Q: The target is a STAS/SEC14 domain-containing protein from Cesiribacter: MSVLVAGEVLLQESYVEITYSSREKIIIARWKGFLTVEQTRRGCELMSKVIAEKGLSRHLSDHAELRILGREVQEYLVGTWFYEVERLGLRKIAVRVAADIFAKATVQKVNTEQQYGQLSITTFGSCDAAVKWLKQEEES

The starting design is a 70-residue minibinder: SRAENMFRRHEYLFTMQVITGTVMLEKAQAERAANGATPAIDKEIADLEAYIPDQPDFMAEVKRKYLASQ

Predicted complex (target, then binder):
């Protein structure tokens, strides 16, 4: 077992902090700035490894300090990473954005819970709301 | 379908980037108008304008990419 224990920082870079909360069983990425596809891939590949090793179904992506995701980053996420983690058992992704961005997304009805295959992806204006939603159990 | 899911995931991400960039740009422009131009705020505005994607052409390309693979 190469990855350990609740509340643990797994990667600390200028562009991302990845932590694992064993109590909540959530892998968390806090992204910062303008990401290159290489920076995104590095963080996302680590998270895939942890998701697979620990059987995780829930991810929090914190975009509060993130600028805009470029075209290549969007293509990597959609074409590679979302498919990969869905196959590994990930089921819920909460995307936290700044409160003013969330308010505008709400007016445009972009932030509603959306099911894309087996992944449910939902936008929130705070980490507290995101974690509350991630902790809800799925009825089967 | 898988292609429809990929398109809808990309549409979500892209729309969120347009919203994010618009909010950030409006705030930077308001700050510049209220407090005057500085190199930092001018750079932020230029960066945002360079990275906000052109919605109609980009999404049409994305749709073709995913649905043509079926």
């Amino acid at each position: 077992m190469s990855v350990l224990v609740a509340g643990e920082v797994l990667l600390q870079e200028s562009y991302v902090e990845i932590t694992y909360s064993s109590r909540e069983k959530i892998i968390i990425a806090r992204w910062k700035g303008f990401l290159t596809v290489e920076q995104t891939r590095r963080g996302c590949e680590l998270m895939s490894k942890v998701i697979a090793e620990k059987g995780l179904s829930r991810h929090l992506s914190d975009h509060a300090e993130l600028r805009i995701l470029g075209r290549e980053v969007q293509e990597y996420l959609v074409g590679t990473w979302f498919y990969e983690v869905e196959r590994l058992g990930l089921r819920k992704i909460a995307v936290r954005v700044a409160a003013d961005i969330f308010a505008k997304a709400t007016v445009q009805k972009v932030n509603t819970e959306q099911q894309y295959g087996q992944l449910s992806i939902t936008t929130f204006g705070s980490c507290d709301a995101a974690v509350k939603w991630l902790k809800q159990e799925e009825e089967s | 379908s898988r292609a429809e899911n990929m398109f809808r995931r990309h549409e979500y991400l892209f729309t969120m980037q347009v919203i994010t960039g618009t909010v950030m740009l409006e705030k930077a422009q308001a700050e510049r108008a209220a407090n005057g131009a500085t190199p930092a705020i001018d750079k932020e505005i230029a960066d945002l304008e360079a990275y906000i994607p052109d919605q109609p052409d980009f999404m049409a390309e994305v749709k073709r990419k995913y649905l043509a693979s079926q």

Where do they meet?

A: The binder's first helix lies along a largely hydrophobic target surface that includes Val78, Phe82, Ile101 and Tyr116. Its second helix reaches target Arg67, Ile68 and Arg71. All structures and binding changes here come from a model's assessment of each interface, computed rather than measured.

Q: Taking the best design so far as the parent each time, what does Met6Ser + Phe58Met do?

A: It is predicted to be neutral, so the parent stays. Serine only grazes target Val78, which Met6 rested against, while methionine takes over Phe58's contact with target Arg71.

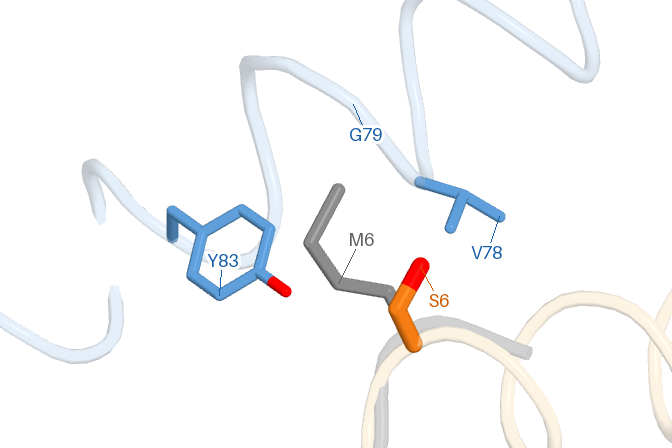
Met6Ser is shown with the old side chain gray, the new one orange, and target Val78, Gly79 and Tyr83 blue. Throughout, dashed lines are the polar contacts of just the one model drawn; only those that persist from model to model count as bonds in the text.

Q: And Lys65Ala?

A: This design is expected to be a stronger binder and becomes the parent. In the second helix, Lys65 only brushed target Glu75, and alanine makes no lasting contact. The benefit may be indirect: binder Asp54 gains a salt bridge to target Arg71, and binder Tyr51 settles against target Leu69.

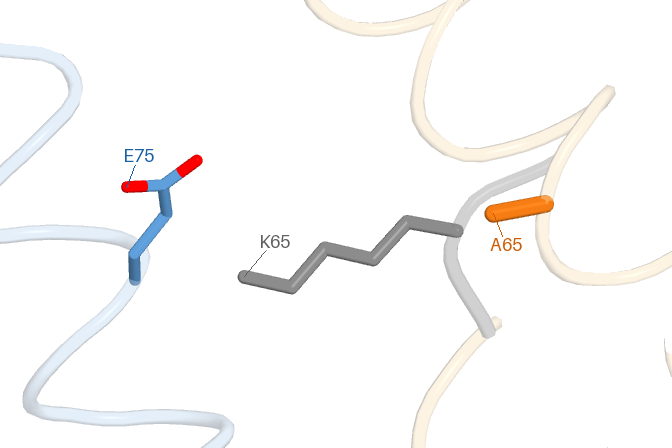
Lys65Ala is shown beside target Glu75.

Q: What about Gln17Met + Val23Asn?

A: The pair is predicted to weaken binding greatly. Methionine touches target Ile68 but cannot replace Gln17's hydrogen bond to the backbone of target Leu69. Asn23 keeps valine's contacts and adds hydrogen bonds to target Asp100 and Lys104. The lost backbone bond is a plausible cause, though the swaps are not separated.

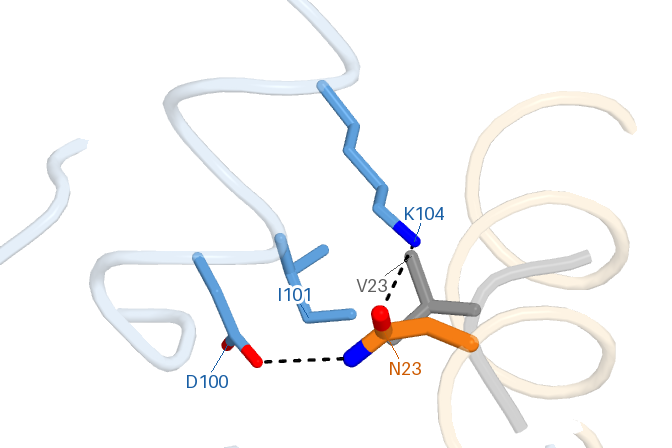
Val23Asn appears with target Asp100, Ile101 and Lys104.

Q: How does Met6Ala fare?

A: It is predicted to be harmless but no improvement, and is not kept. Alanine hardly reaches target Val78, suggesting that methionine's contact there contributes little.

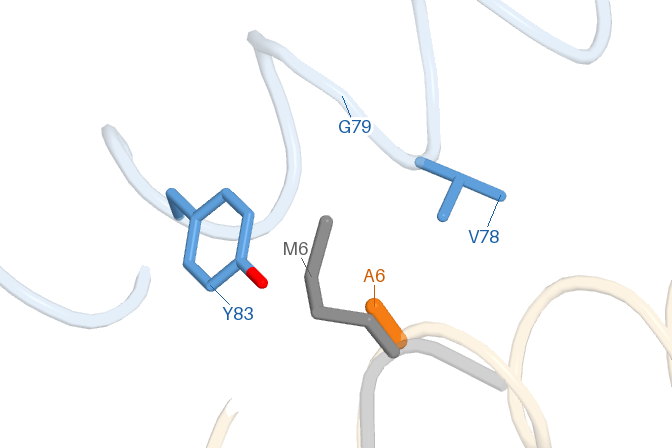
Met6Ala is drawn near target Val78, Gly79 and Tyr83.

Q: And Arg9Lys + Phe58His?

A: Together they are predicted to be strongly deleterious. Lysine keeps the charge but loses arginine's contact with target Phe82 and salt bridge to target Glu86. Histidine hydrogen-bonds to target Arg71 but gives up phenylalanine's contacts with target Gln74 and Glu75. Reduced packing at either position could be responsible.

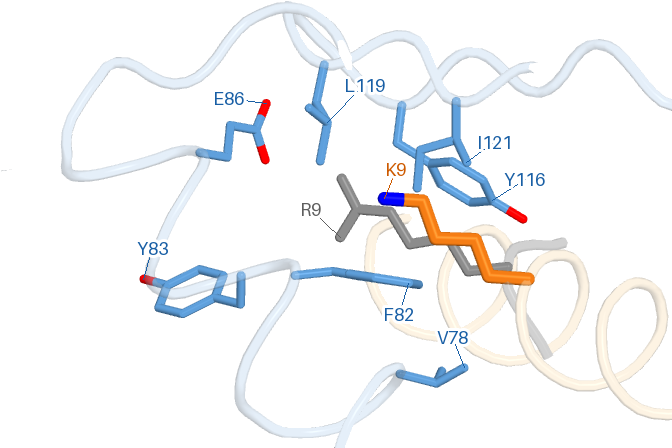
Arg9Lys is shown among target Val78, Phe82, Glu86 and Tyr116.

Q: What happens with Ile19Phe + Gly21Asn?

A: This design is expected to be a much weaker binder. Phenylalanine retains isoleucine's contacts and adds target Val110, while Asn21, like glycine, only skims the target. Elsewhere, binder Met24, Leu48 and Tyr51 lose packing against target Ile68 and Leu69, so the added bulk may disturb the fit at that loop.

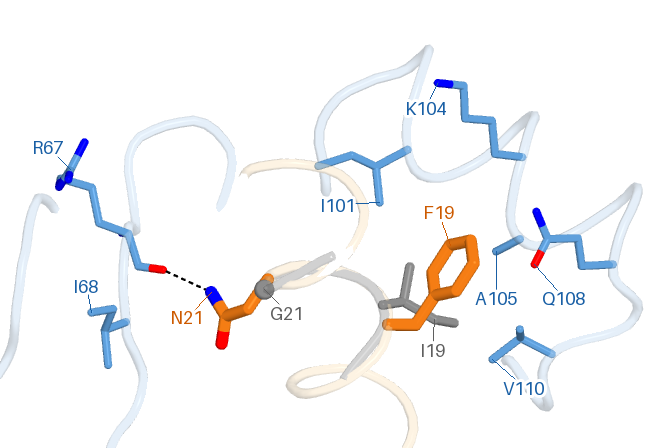
Ile19Phe + Gly21Asn appears with target Arg67, Ile68, Ile101, Lys104 and Val110.

Q: And Asp54Arg?

A: The charge reversal is predicted to be neutral, and the parent stands. Arginine finds no steady partner, and aspartate's salt bridge to target Arg71 disappears. That bridge therefore seems dispensable, and is unlikely to explain the gain from Lys65Ala.

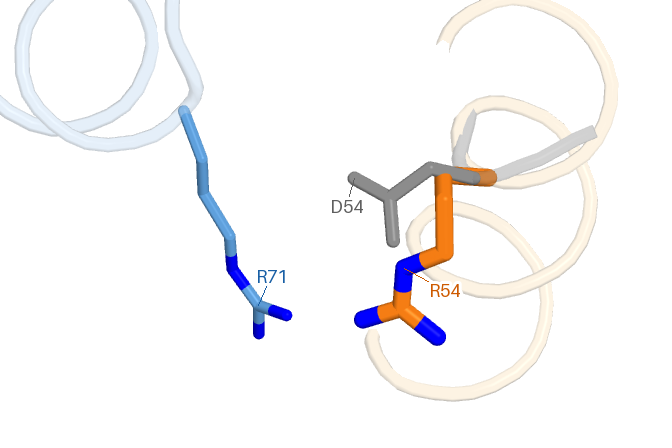
Asp54Arg is drawn beside target Arg71.

Q: What does Met6Tyr + Arg9Gln do?

A: It is predicted to weaken binding. Tyrosine extends beyond target Val78 to hydrogen-bond with target Glu75. Glutamine keeps arginine's packing but trades its polar links to target Glu86 and Tyr116 for one to Gln114. Farther away, binder Tyr51 loses its hydrogen bond to the backbone of target Leu69, which may contribute.

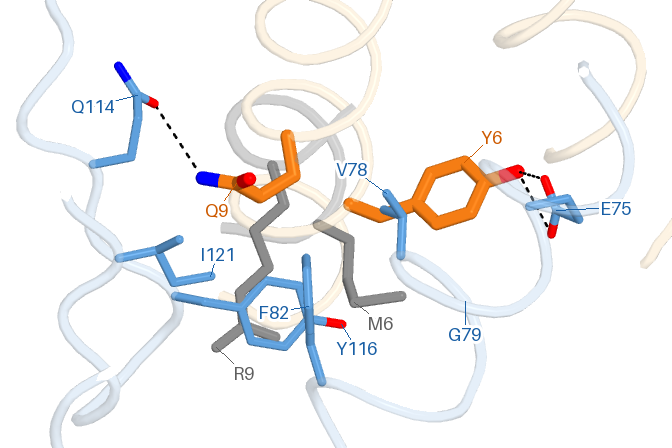
Met6Tyr + Arg9Gln is shown with target Glu75, Val78, Phe82, Gln114 and Tyr116.

Q: How about Val23Gln + Gln55Trp?

A: These swaps are predicted to be harmful. Gln23 keeps valine's neighbors and adds a hydrogen bond to target Asp100. Tryptophan loses Gln55's hydrogen bond to target Gln74 and makes no stable contact in return. Either swap could carry the cost.

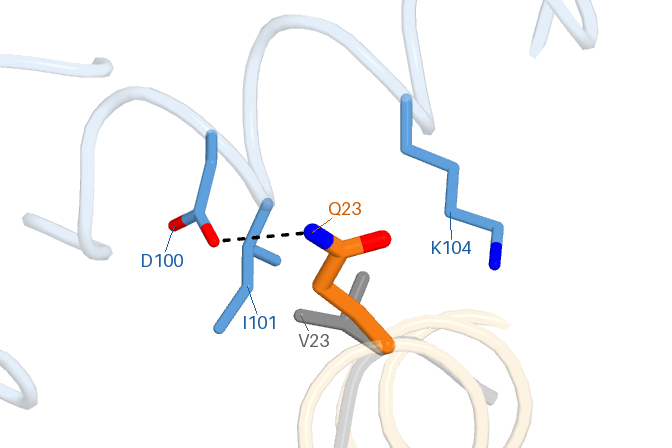
Val23Gln appears beside target Asp100, Ile101 and Lys104.

Q: And Met16Phe + Glu44Asp?

A: A weaker binder is expected. Phenylalanine keeps methionine's contact with target Ala105 and also reaches Val110 and Thr123, while the shorter aspartate preserves the salt bridge to target Arg67. Binder Leu48 and Tyr51 again lose packing at target Ile68 and Leu69, perhaps outweighing the gains.

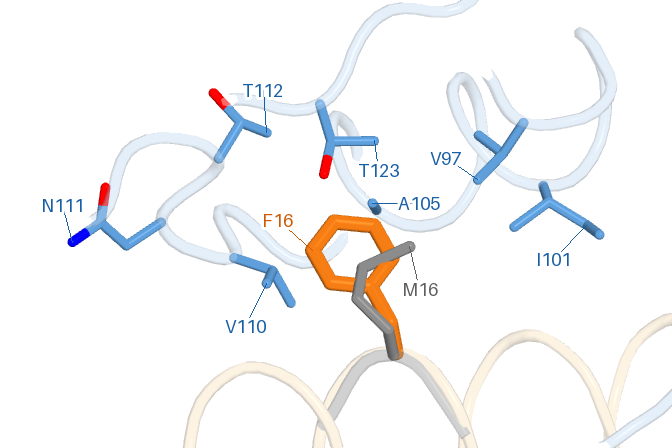
Met16Phe is drawn among target Ala105, Val110 and Thr123.

Q: What comes of Met24Glu + Phe58Tyr?

A: The combination is predicted to be deleterious. Glutamate exchanges methionine's hydrophobic contacts with target Phe34 and Ile68 for a salt bridge to target Arg67. Tyrosine stays against target Arg71 but leaves Gln74 and Glu75. This design alone cannot divide the blame.

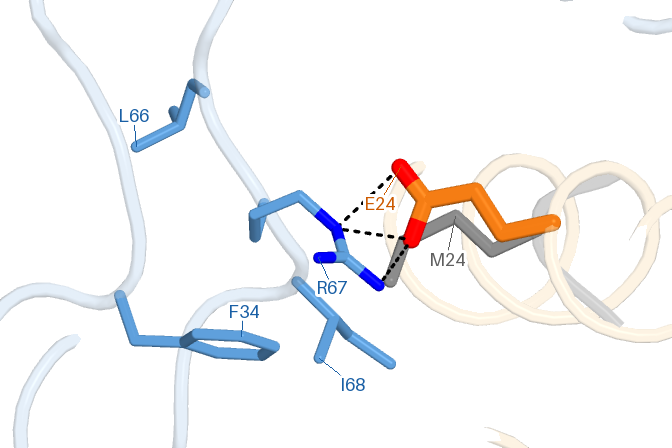
Met24Glu is shown with target Phe34, Arg67 and Ile68.

Q: And Gln17Phe + Tyr51Gln?

A: That is predicted to weaken binding severely. Phenylalanine spreads along the target loop from Leu66 to Leu69, while Gln51 touches target Phe34 in place of Ile68 and Leu69. Both original side chains hydrogen-bonded to the backbone of target Leu69, and neither replacement does. Extra nonpolar contact appears a poor substitute.

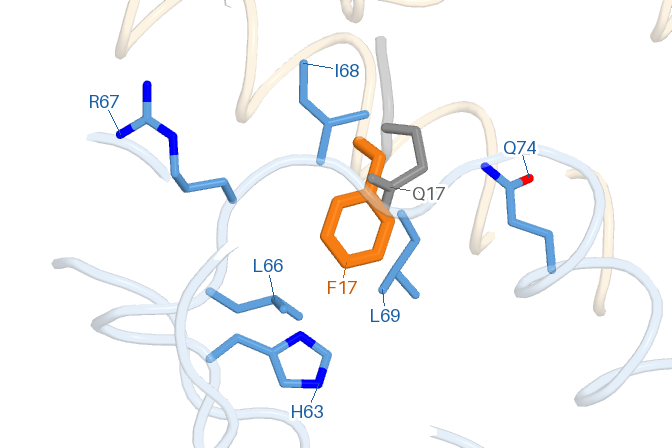
Gln17Phe appears alongside target Leu66, Arg67, Ile68 and Leu69.

Q: What about Phe58Tyr alone?

A: It is predicted to be harmful. With just an added hydroxyl, the ring keeps target Arg71 but loses Gln74 and Glu75, suggesting that plain phenylalanine fits this helix better. This swap could account for the setback when it was paired with Met24Glu.

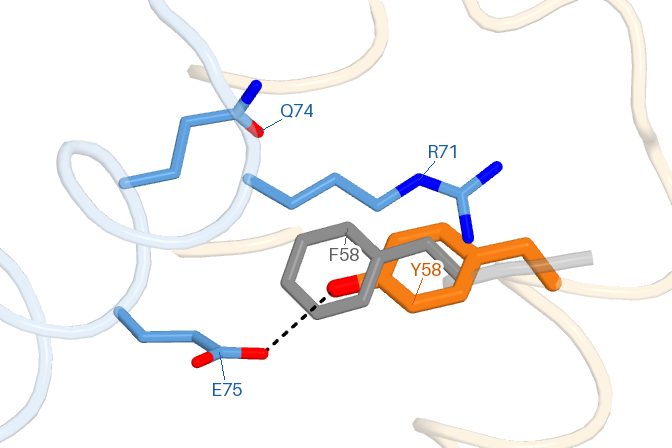
Phe58Tyr is drawn with target Arg71, Gln74 and Glu75.

Q: How does Asn5Ile + Ile19Gln fare?

A: The pair is predicted to strengthen binding, and both swaps join the parent. Ile5 keeps asparagine's contact with target Tyr116 and adds Gly117. Gln19 retains target Ala105 but loses Ile101, Lys104 and Gln108. A nonpolar side chain may suit the target's tyrosine ring, though neither swap is isolated.

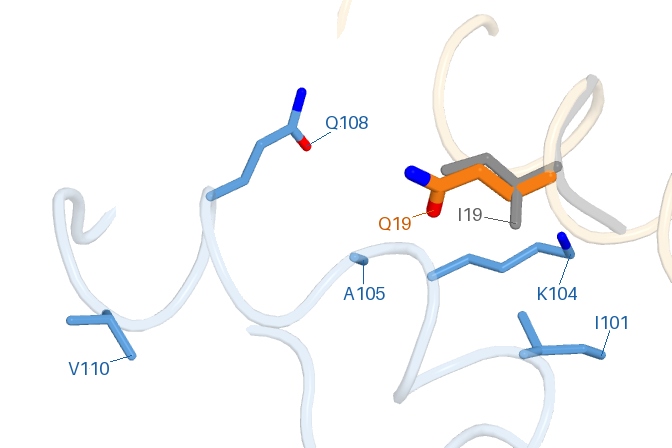
Ile19Gln is shown among target Ile101, Lys104, Ala105 and Gln108.

Q: And Leu48Ile?

A: This design is expected to be a far weaker binder. Both isomers touch target Ile68, so the local contacts do not explain it. Binder Tyr51 loses its hydrogen bond to the backbone of target Leu69, however; isoleucine's branch near the main chain may shift the second helix.

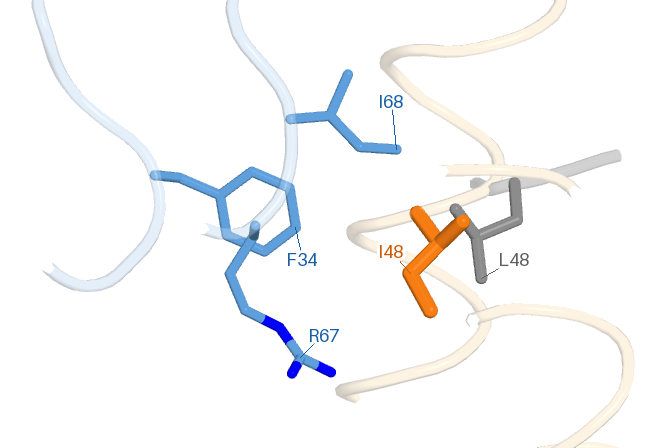
Leu48Ile appears near target Phe34, Arg67 and Ile68.

Q: What does Arg9Ile + Met24Glu do?

A: It is predicted to be beneficial, and both swaps are kept. Isoleucine gives up arginine's salt bridge to target Glu86 and hydrogen bond to the Tyr116 backbone, but nestles among target Val78, Phe82 and Tyr116. Glutamate replaces methionine's packing against target Ile68 with a hydrogen bond to its backbone, and forms a salt bridge with target Arg67. Each plausibly matches its surroundings, one hydrophobic and one positively charged, but their shares are unknown.

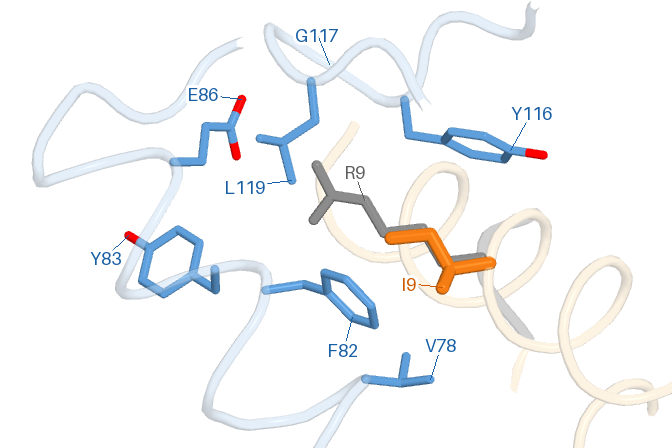
Arg9Ile is drawn among target Val78, Phe82, Glu86 and Tyr116.

Q: Which design is best overall?

A: Asn5Ile + Arg9Ile + Ile19Gln + Met24Glu + Lys65Ala has a confidently modelled interface and is expected to be a much stronger binder than the start: SRAEIMFRIHEYLFTMQVQTGTVELEKAQAERAANGATPAIDKEIADLEAYIPDQPDFMAEVKRAYLASQ

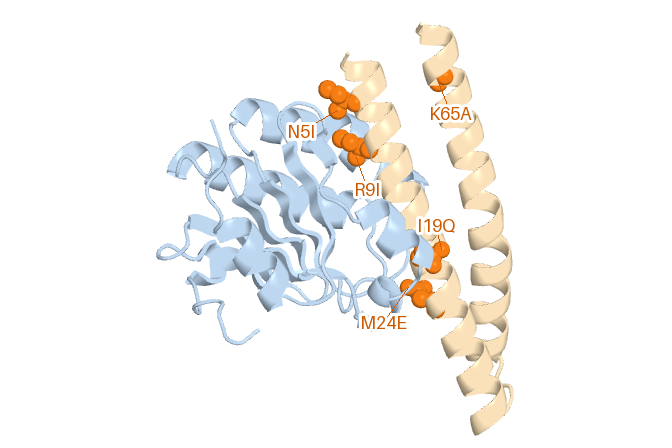
The final complex shows the target in pale blue, the binder in pale orange, and side chains changed from the start as orange spheres.

Q: What does this target want from a binder?

A: Most consistently, the predictions favor a precise fit to the target loop from Arg67 to Leu69. Binder Gln17 and Tyr51 hydrogen-bond to its backbone, Leu48 supplies hydrophobic contact, and Glu24 and Glu44 offer negative charge to its arginine. They also favor phenylalanine over tyrosine at binder position 58, against target Arg71, Gln74 and Glu75, and alanine over lysine at 65.

On the evidence of paired swaps, they favor isoleucines at binder positions 5 and 9, around target Tyr116, and accept glutamine at 19. Binder positions 6 and 54 look tolerant. They disfavor designs that sacrifice the hydrogen bonds to the target's Leu69 backbone, and those tried with phenylalanine at binder position 16, 17 or 19, even though the ring reaches more of the target.